The target is a protein dehydratase from Gammaproteobacteria.

Target sequence: MMTIDFKDNDALQSLVTSDFSDWSGSFTIDQQLISDFAEMTGDDMWMHVDEEKCAKESPYGCTIAHGFLILSLLPKMPNEKSLIGDISGYSFMMNYGSDRLRFSGAVTVGSTIHSRSRIKAIEVTEKNTRITLEQHVHVVGEERPALIYELTMVLM

Starting minibinder: GLEGKSKEEIIALFARNVELARGAPAEALKDFYEDLKDVGRKNGVSDEDYSPVLDRQQEHIAEAEQ

All structures and effects described here come from a predictive model rather than measurement, so real binding may differ.

## Candidate 1: F14M and D31T

With F14M and D31T, predicted binding is about the same as for the starting design, which remains the baseline. In the binder's first helix, Met14 rests on target Pro59 as Phe14 did. In the second helix, Thr31 still meets target Ser104 but lacks the charge for Asp31's salt bridge to target Arg102. That bridge appears dispensable here, although the paired edits could offset each other.

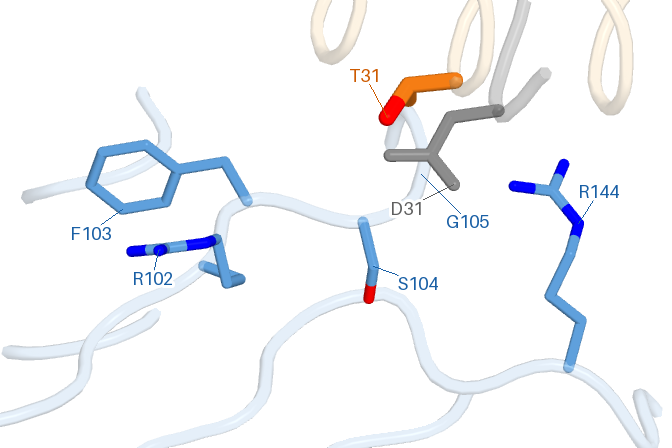
D31T near target Arg102 and Ser104, with the old side chain gray, the new one orange and target residues blue. Throughout, dashed lines are the polar contacts of just the one model drawn; the text goes by what most predictions agree on, which may be fewer bonds.

## Candidate 2: L2F and F32M

The L2F and F32M candidate is predicted to bind more weakly. Phe2, in the binder's opening loop, keeps leucine's contacts with target Tyr60 and Gly61 and also reaches Pro59. Met32, in the second helix, loses Phe32's hold on that proline, and binder Lys5 and Asn17 lose hydrogen bonds to the target backbone. Aromatic rings stack well against proline, so removing Phe32 may be the cost.

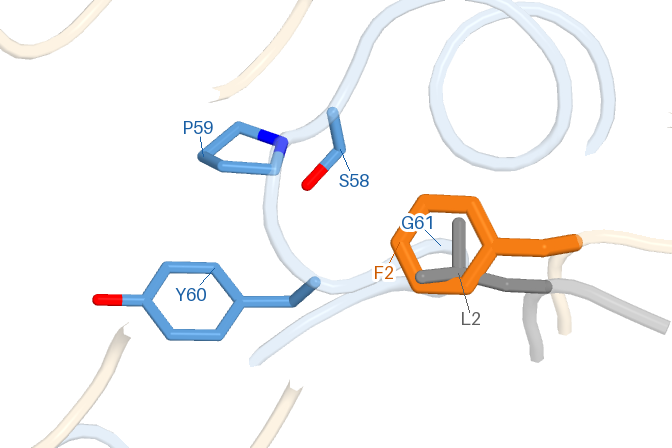
L2F beside target Pro59, Tyr60 and Gly61.

## Candidate 3: N17H

N17H alone is predicted to boost binding. Like asparagine, this first-helix histidine hydrogen-bonds to the backbone of target Glu57 and touches Pro59. Binder Leu36 now reaches Pro59 too, while some contacts lapse, including binder Arg16's salt bridge to Glu57. The ring plausibly offers the proline a broader surface while preserving the hydrogen bond. His17 joins the baseline.

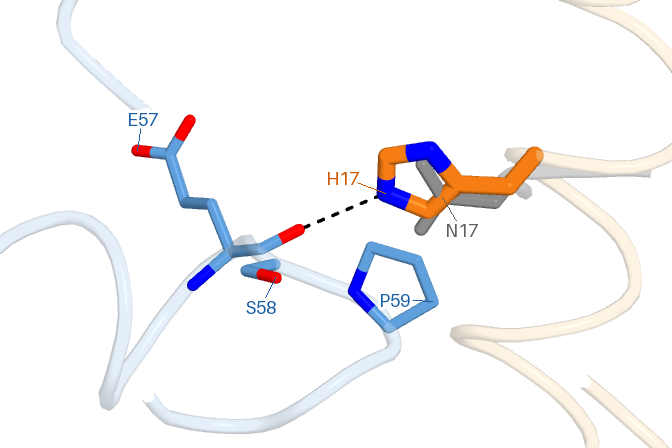
N17H next to target Glu57 and Pro59.

## Candidate 4: G1H and D38Y

Combining G1H with D38Y makes predicted binding much weaker. At the binder's tip, His1 lies against target Gly61 and Cys62, replacing glycine's backbone hydrogen bond to Gly61. In the second helix, Tyr38 removes Asp38's like-charge encounter with target Glu142, but also its salt bridge to target Arg144. Binder Lys42 loses its bridge to Glu142 as well. The new contacts seem a poor exchange for these polar links.

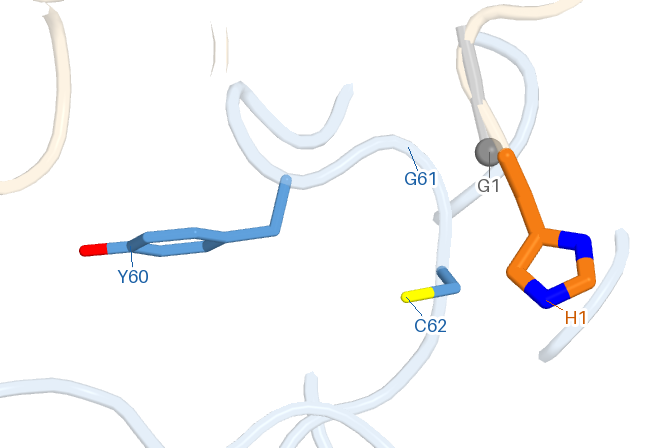
G1H by target Gly61 and Cys62.

## Candidate 5: E3A, H17N and E34Y

E3A, H17N and E34Y together leave the binder less likely to bind, by the model. Loop position 3 has no lasting contact with either side chain, and Tyr34 in the second helix leans on target Arg144 as glutamate did. Asn17 keeps its contacts, but binder Leu36 leaves target Pro59. Undoing the earlier gain at position 17 probably contributes.

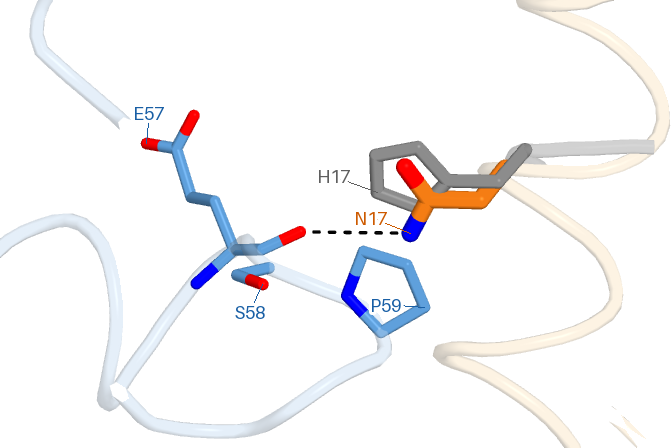
H17N alongside target Glu57 and Pro59.

## Candidate 6: L2Q

By itself, L2Q is predicted to diminish binding. Glutamine gains a hydrogen bond to the backbone of target Pro59 but gives up leucine's fit against Tyr60 and Gly61, and binder Phe14 slips off Pro59. This suggests that the target loop is better served by nonpolar cover at position 2 than by an extra hydrogen bond.

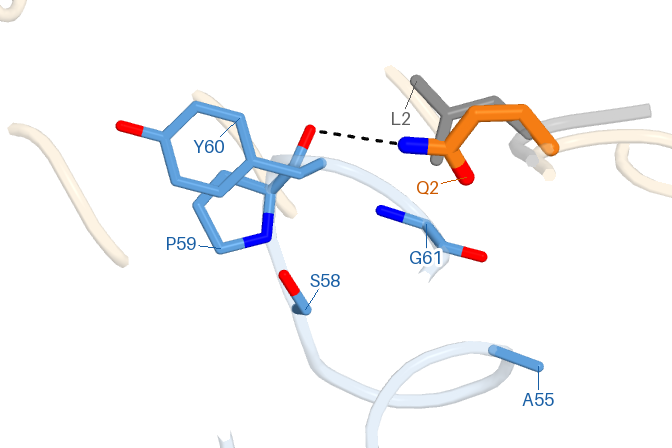
L2Q near target Pro59, Tyr60 and Gly61.

## Candidate 7: K5E, E27G and E34D

With K5E, E27G and E34D, the design is far less likely to bind, by the model, and cannot be placed reliably on the target. In the baseline, Lys5 grazes target Ala55 and Lys56, Glu27 forms a salt bridge with target Arg102, and Glu34 lies against target Arg144. The edits reverse a charge, put helix-loosening glycine into the second helix and shorten a contacting side chain. Any of these could matter.

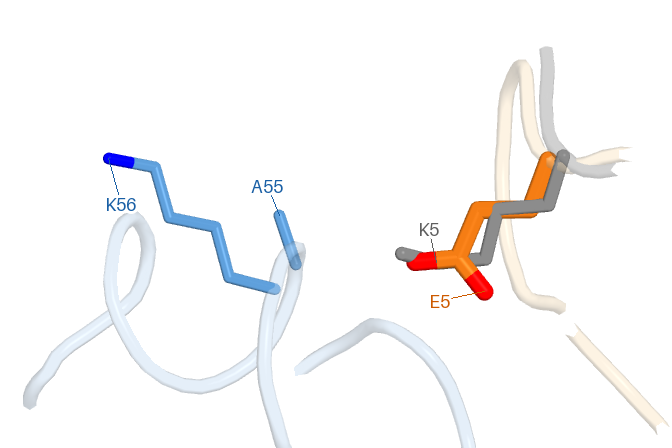
K5E near target Ala55 and Lys56, with the variant laid onto the earlier design's pose.

## Candidate 8: D31L, D35S and K42F

Predicted binding is far weaker after D31L, D35S and K42F, again with no dependable arrangement of the complex. All three remove charges from the second helix, where Asp31 paired with target Arg102 and Lys42 with target Glu142. Asp35 was especially well connected, hydrogen-bonding to target Tyr60 and the Ala106 backbone while bridging to Arg144. Short, neutral serine is unlikely to do all that, though its share of the loss is unknown.

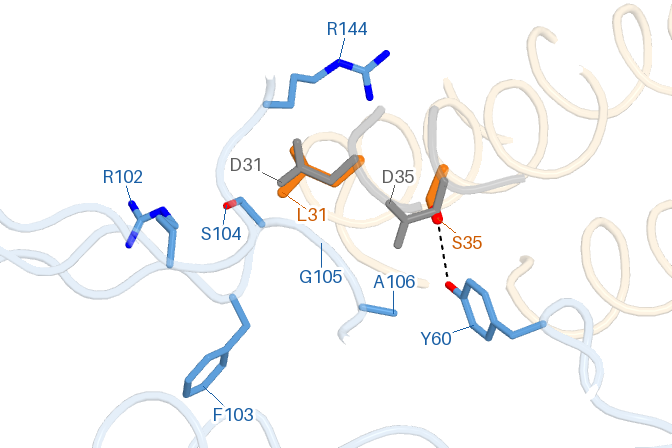
D35S and D31L facing target Tyr60, Arg102, Ser104, Ala106 and Arg144.

## Candidate 9: E34Y, K37R and V39I

The second-helix edits E34Y, K37R and V39I are predicted to diminish binding. Tyr34 retains the contact with target Arg144, Ile39 retains that with target Tyr60, and position 37 stays unengaged. Binder Leu36 loses target Pro59, while a few contacts appear elsewhere. The larger side chains find no new partners, and the contacts do not clearly explain the decline.

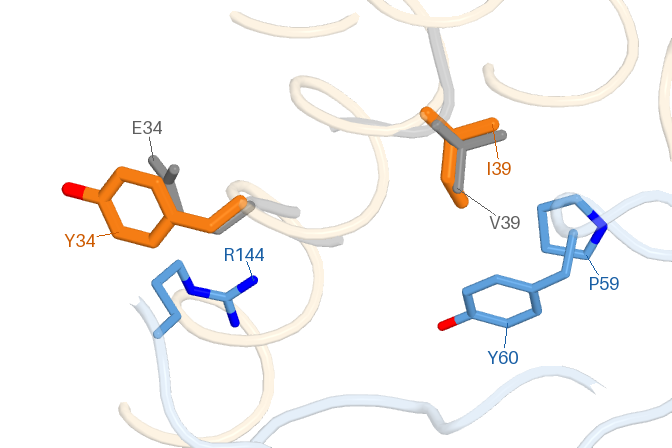
V39I and E34Y with target Tyr60 and Arg144.

## Candidate 10: D31F and E34L

D31F with E34L gives a design predicted to bind more tightly. Phe31 trades the salt bridge to target Arg102 for close contact with that residue and still touches Ser104. Leu34 takes over glutamate's place against target Arg144. Arginine has a hydrocarbon stem and a flat charged end, so a nonpolar partner, particularly an aromatic ring, can suit it. Both edits pass into the baseline.

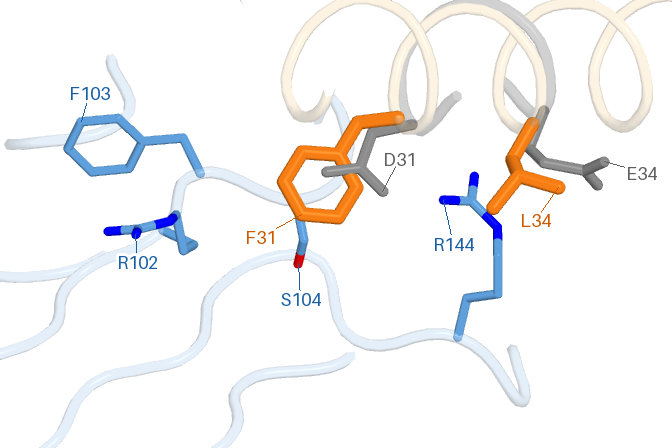
D31F and E34L against target Arg102, Ser104 and Arg144.

## Candidate 11: R16K, E27R and F31L

R16K, E27R and F31L make binding much less likely, by the model, which finds no trustworthy placement for the binder. Arg16, in the first helix, only brushed target Glu57. The other edits both face target Arg102: Arg27 puts a positive charge where its acidic partner was, and Leu31 removes the ring beside it. Repulsion and lost surface are both plausible causes.

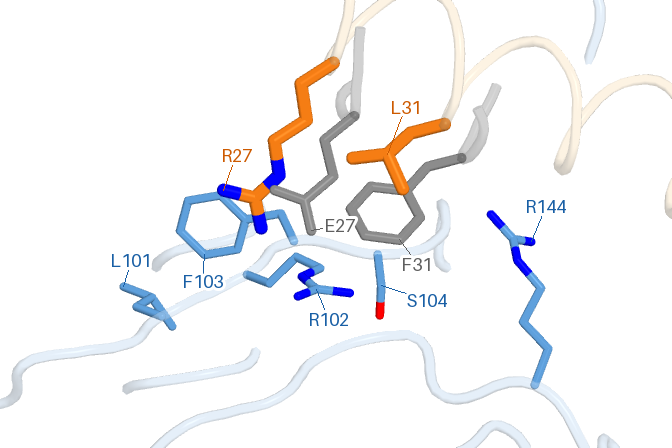
F31L and E27R around target Arg102 and Ser104.

## Candidate 12: K5E

On its own, K5E is predicted to diminish binding greatly, leaving the binder's position uncertain. Lys5 in the baseline hydrogen-bonds to the backbone of target Ala55. Earlier candidates lost that bond without such a collapse, so the contact alone does not explain it. The new negative charge may be unwelcome near target Glu57. This edit could also account for much of candidate 7's result.

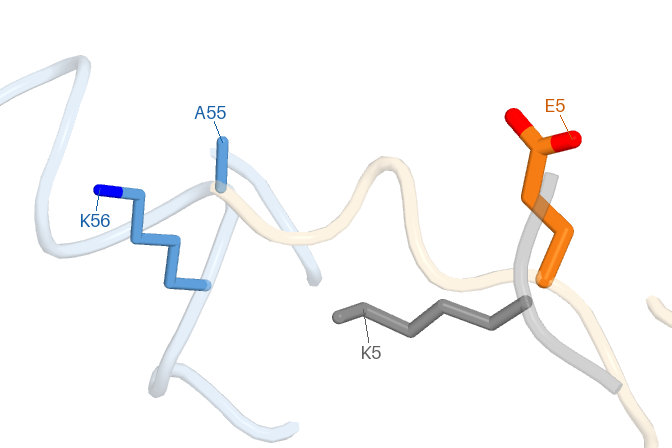
K5E by target Ala55 and Lys56, shown with the variant superimposed on the earlier design's pose.

## Candidate 13: F31M

The single edit F31M makes predicted binding much weaker. Methionine still reaches target Ser104 but no longer lies against Arg102. Being nonpolar is evidently not enough here, and a flat, rigid ring probably suits the arginine better than a flexible chain. Since Thr31 also missed Arg102 with no net penalty in candidate 1, the importance of that contact may depend on the surrounding residues.

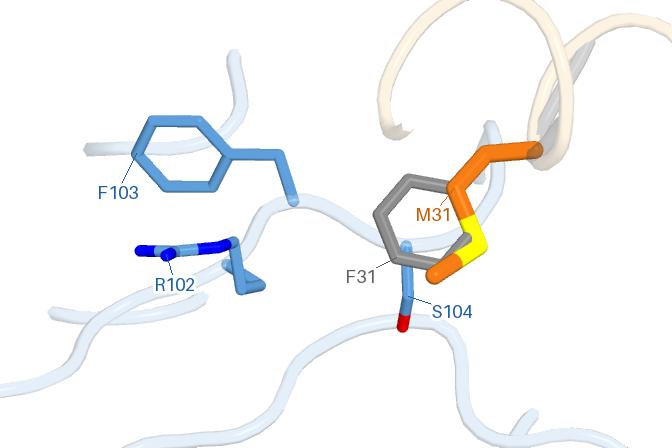
F31M beside target Arg102 and Ser104.

## Candidate 14: H17N and F31D

H17N and F31D, which restore starting residues, give a binder predicted to bind more weakly. Asn17 keeps the contacts with target Glu57 and Pro59. Asp31 regains its salt bridge to target Arg102, but binder Glu27 loses its own. The two acids may compete for that arginine, whereas Phe31 and Glu27 can engage it in different ways. The loss of His17 may contribute too.

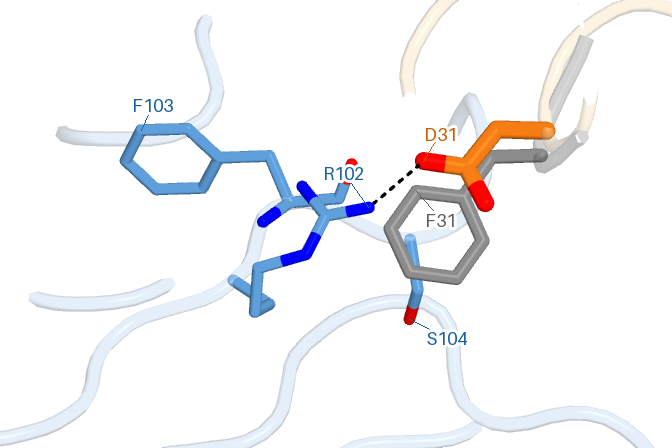
F31D near target Arg102 and Ser104.

## Candidate 15: K5M, H17N and E27D

Predicted binding is weaker with K5M, H17N and E27D. Met5 settles against target Lys56 but cannot make lysine's side-chain hydrogen bond to the Ala55 backbone. Asp27 preserves the salt bridge to target Arg102, and Asn17 keeps histidine's partners. The decline fits the preference for His17 seen earlier, although the other edits may share in it.

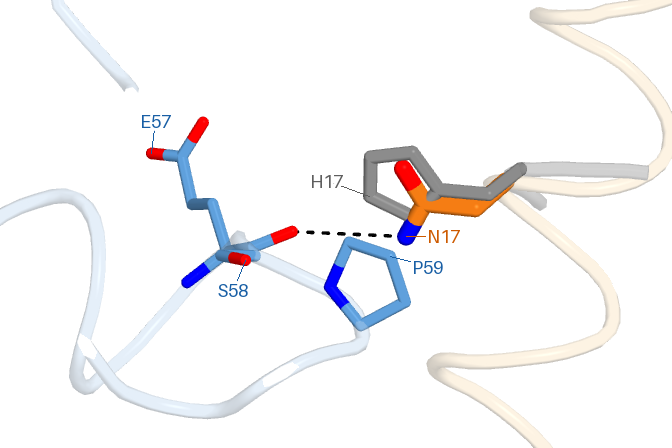
H17N facing target Glu57 and Pro59.

## Candidate 16: G1A, F14W and E27I

The candidate carrying G1A, F14W and E27I is predicted to bind far more weakly. Ala1, like glycine, only skims the target loop around Gly61. Trp14 stays on target Pro59 and adds a hydrogen bond to its backbone, while Ile27 loses the salt bridge to target Arg102 and finds no replacement. That lost pairing is a reasonable suspect, but tryptophan's bulk or the loss of glycine's flexibility could also be responsible.

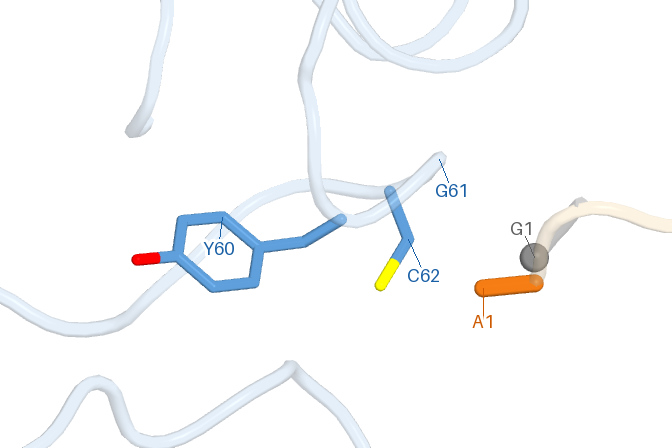
G1A next to target Tyr60, Gly61 and Cys62.

## Candidate 17: L2F and L34V

Pairing L2F with L34V is predicted to diminish binding. Phe2 again adds target Pro59 to its contacts with Tyr60 and Gly61, and binder Lys5 shifts from target Ala55 to Lys56. Val34 still touches target Arg144, but valine is shorter than leucine and less comfortable in a helix. This may outweigh any benefit from the ring, though the contacts show no clear cause.

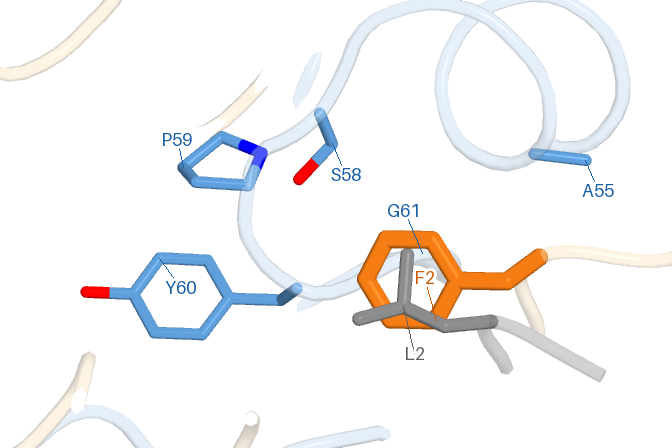
L2F with target Ala55, Pro59, Tyr60 and Gly61.

## Candidate 18: L2F, K30E and D47E

With L2F, K30E and D47E, predicted binding is stronger, and all three enter the baseline. Phe2 covers target Pro59, Tyr60 and Gly61, Lys5 moves to target Lys56, and Phe31 gains a backbone hydrogen bond with target Arg144. Neither Glu30 in the second helix nor Glu47 in the third makes a lasting target contact. They might help through helix stability or, for Glu30, attraction to the target's arginines. Because L2F also appeared in candidates that fared worse, the gain belongs to the combination.

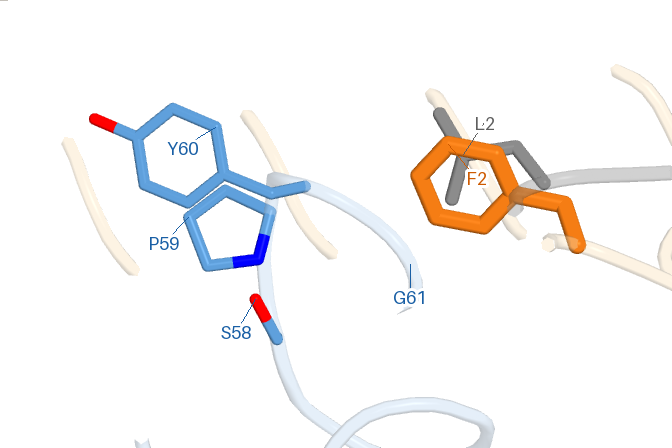
L2F along the target loop from Ser58 to Gly61.

## Candidate 19: F2L, K5E and D38N

F2L, K5E and D38N leave the design much less likely to bind, by the model. Leu2 holds only target Gly61, and Glu5 loses lysine's hydrogen bond and close fit with target Lys56. Neutral Asn38 cannot form the salt bridge to target Arg144, and binder Arg41 loses its bridge to target Glu142. K5E was damaging alone and is a likely contributor, but both ends of the interface suffer.

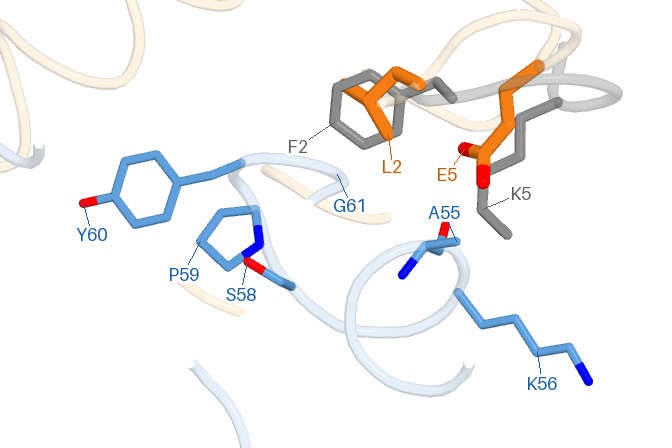
F2L and K5E near target Ala55, Lys56, Pro59, Tyr60 and Gly61.

## What the target wants

The best design overall is candidate 18, carrying L2F, N17H, K30E, D31F, E34L and D47E. It is predicted to bind far more tightly than the starting design, with a confidently modelled interface.

Final sequence: GFEGKSKEEIIALFARHVELARGAPAEALEFFYLDLKDVGRKNGVSEEDYSPVLDRQQEHIAEAEQ

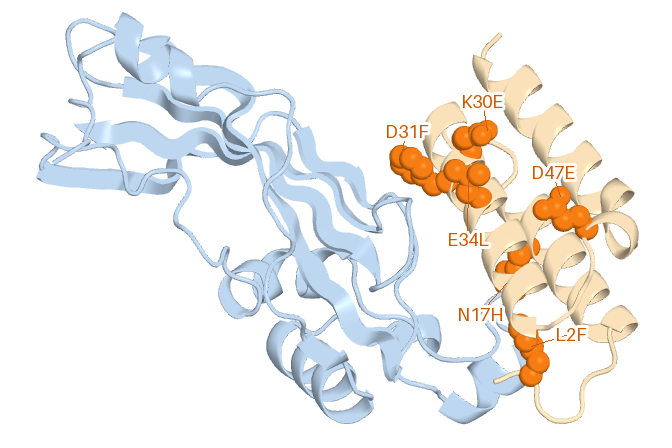
The whole final complex, with the target pale blue, the binder pale orange and side chains that differ from the start as orange spheres.

Around the target's Pro59 and Tyr60 loop, the predictions favor nonpolar and ring-shaped side chains. Binder Phe2, Phe14, His17 and Phe32 surround the proline, and Val39 meets the tyrosine. His17 also hydrogen-bonds to the Glu57 backbone and is the one improvement shown in isolation. Position 2 does better with leucine than glutamine, while phenylalanine's value depends on the accompanying edits. Nearby, position 5 favors lysine.

At the target's arginines, the predictions favor a mix of close packing and opposite charge. Binder Phe31 and an acid at position 27 share Arg102, while Leu34, Asp35 and Asp38 engage Arg144. Asp35 also links to target Tyr60 and Ala106, and binder Arg41 and Lys42 pair with target Glu142. Support for these charged positions comes from contacts and combined edits, so their individual worth is less certain.

The clearest things to avoid, by the model, are glutamate at position 5, methionine in place of Phe31 and glutamine at position 2. Every candidate that removes the acid at position 27, 35 or 38 also has much weaker predicted binding.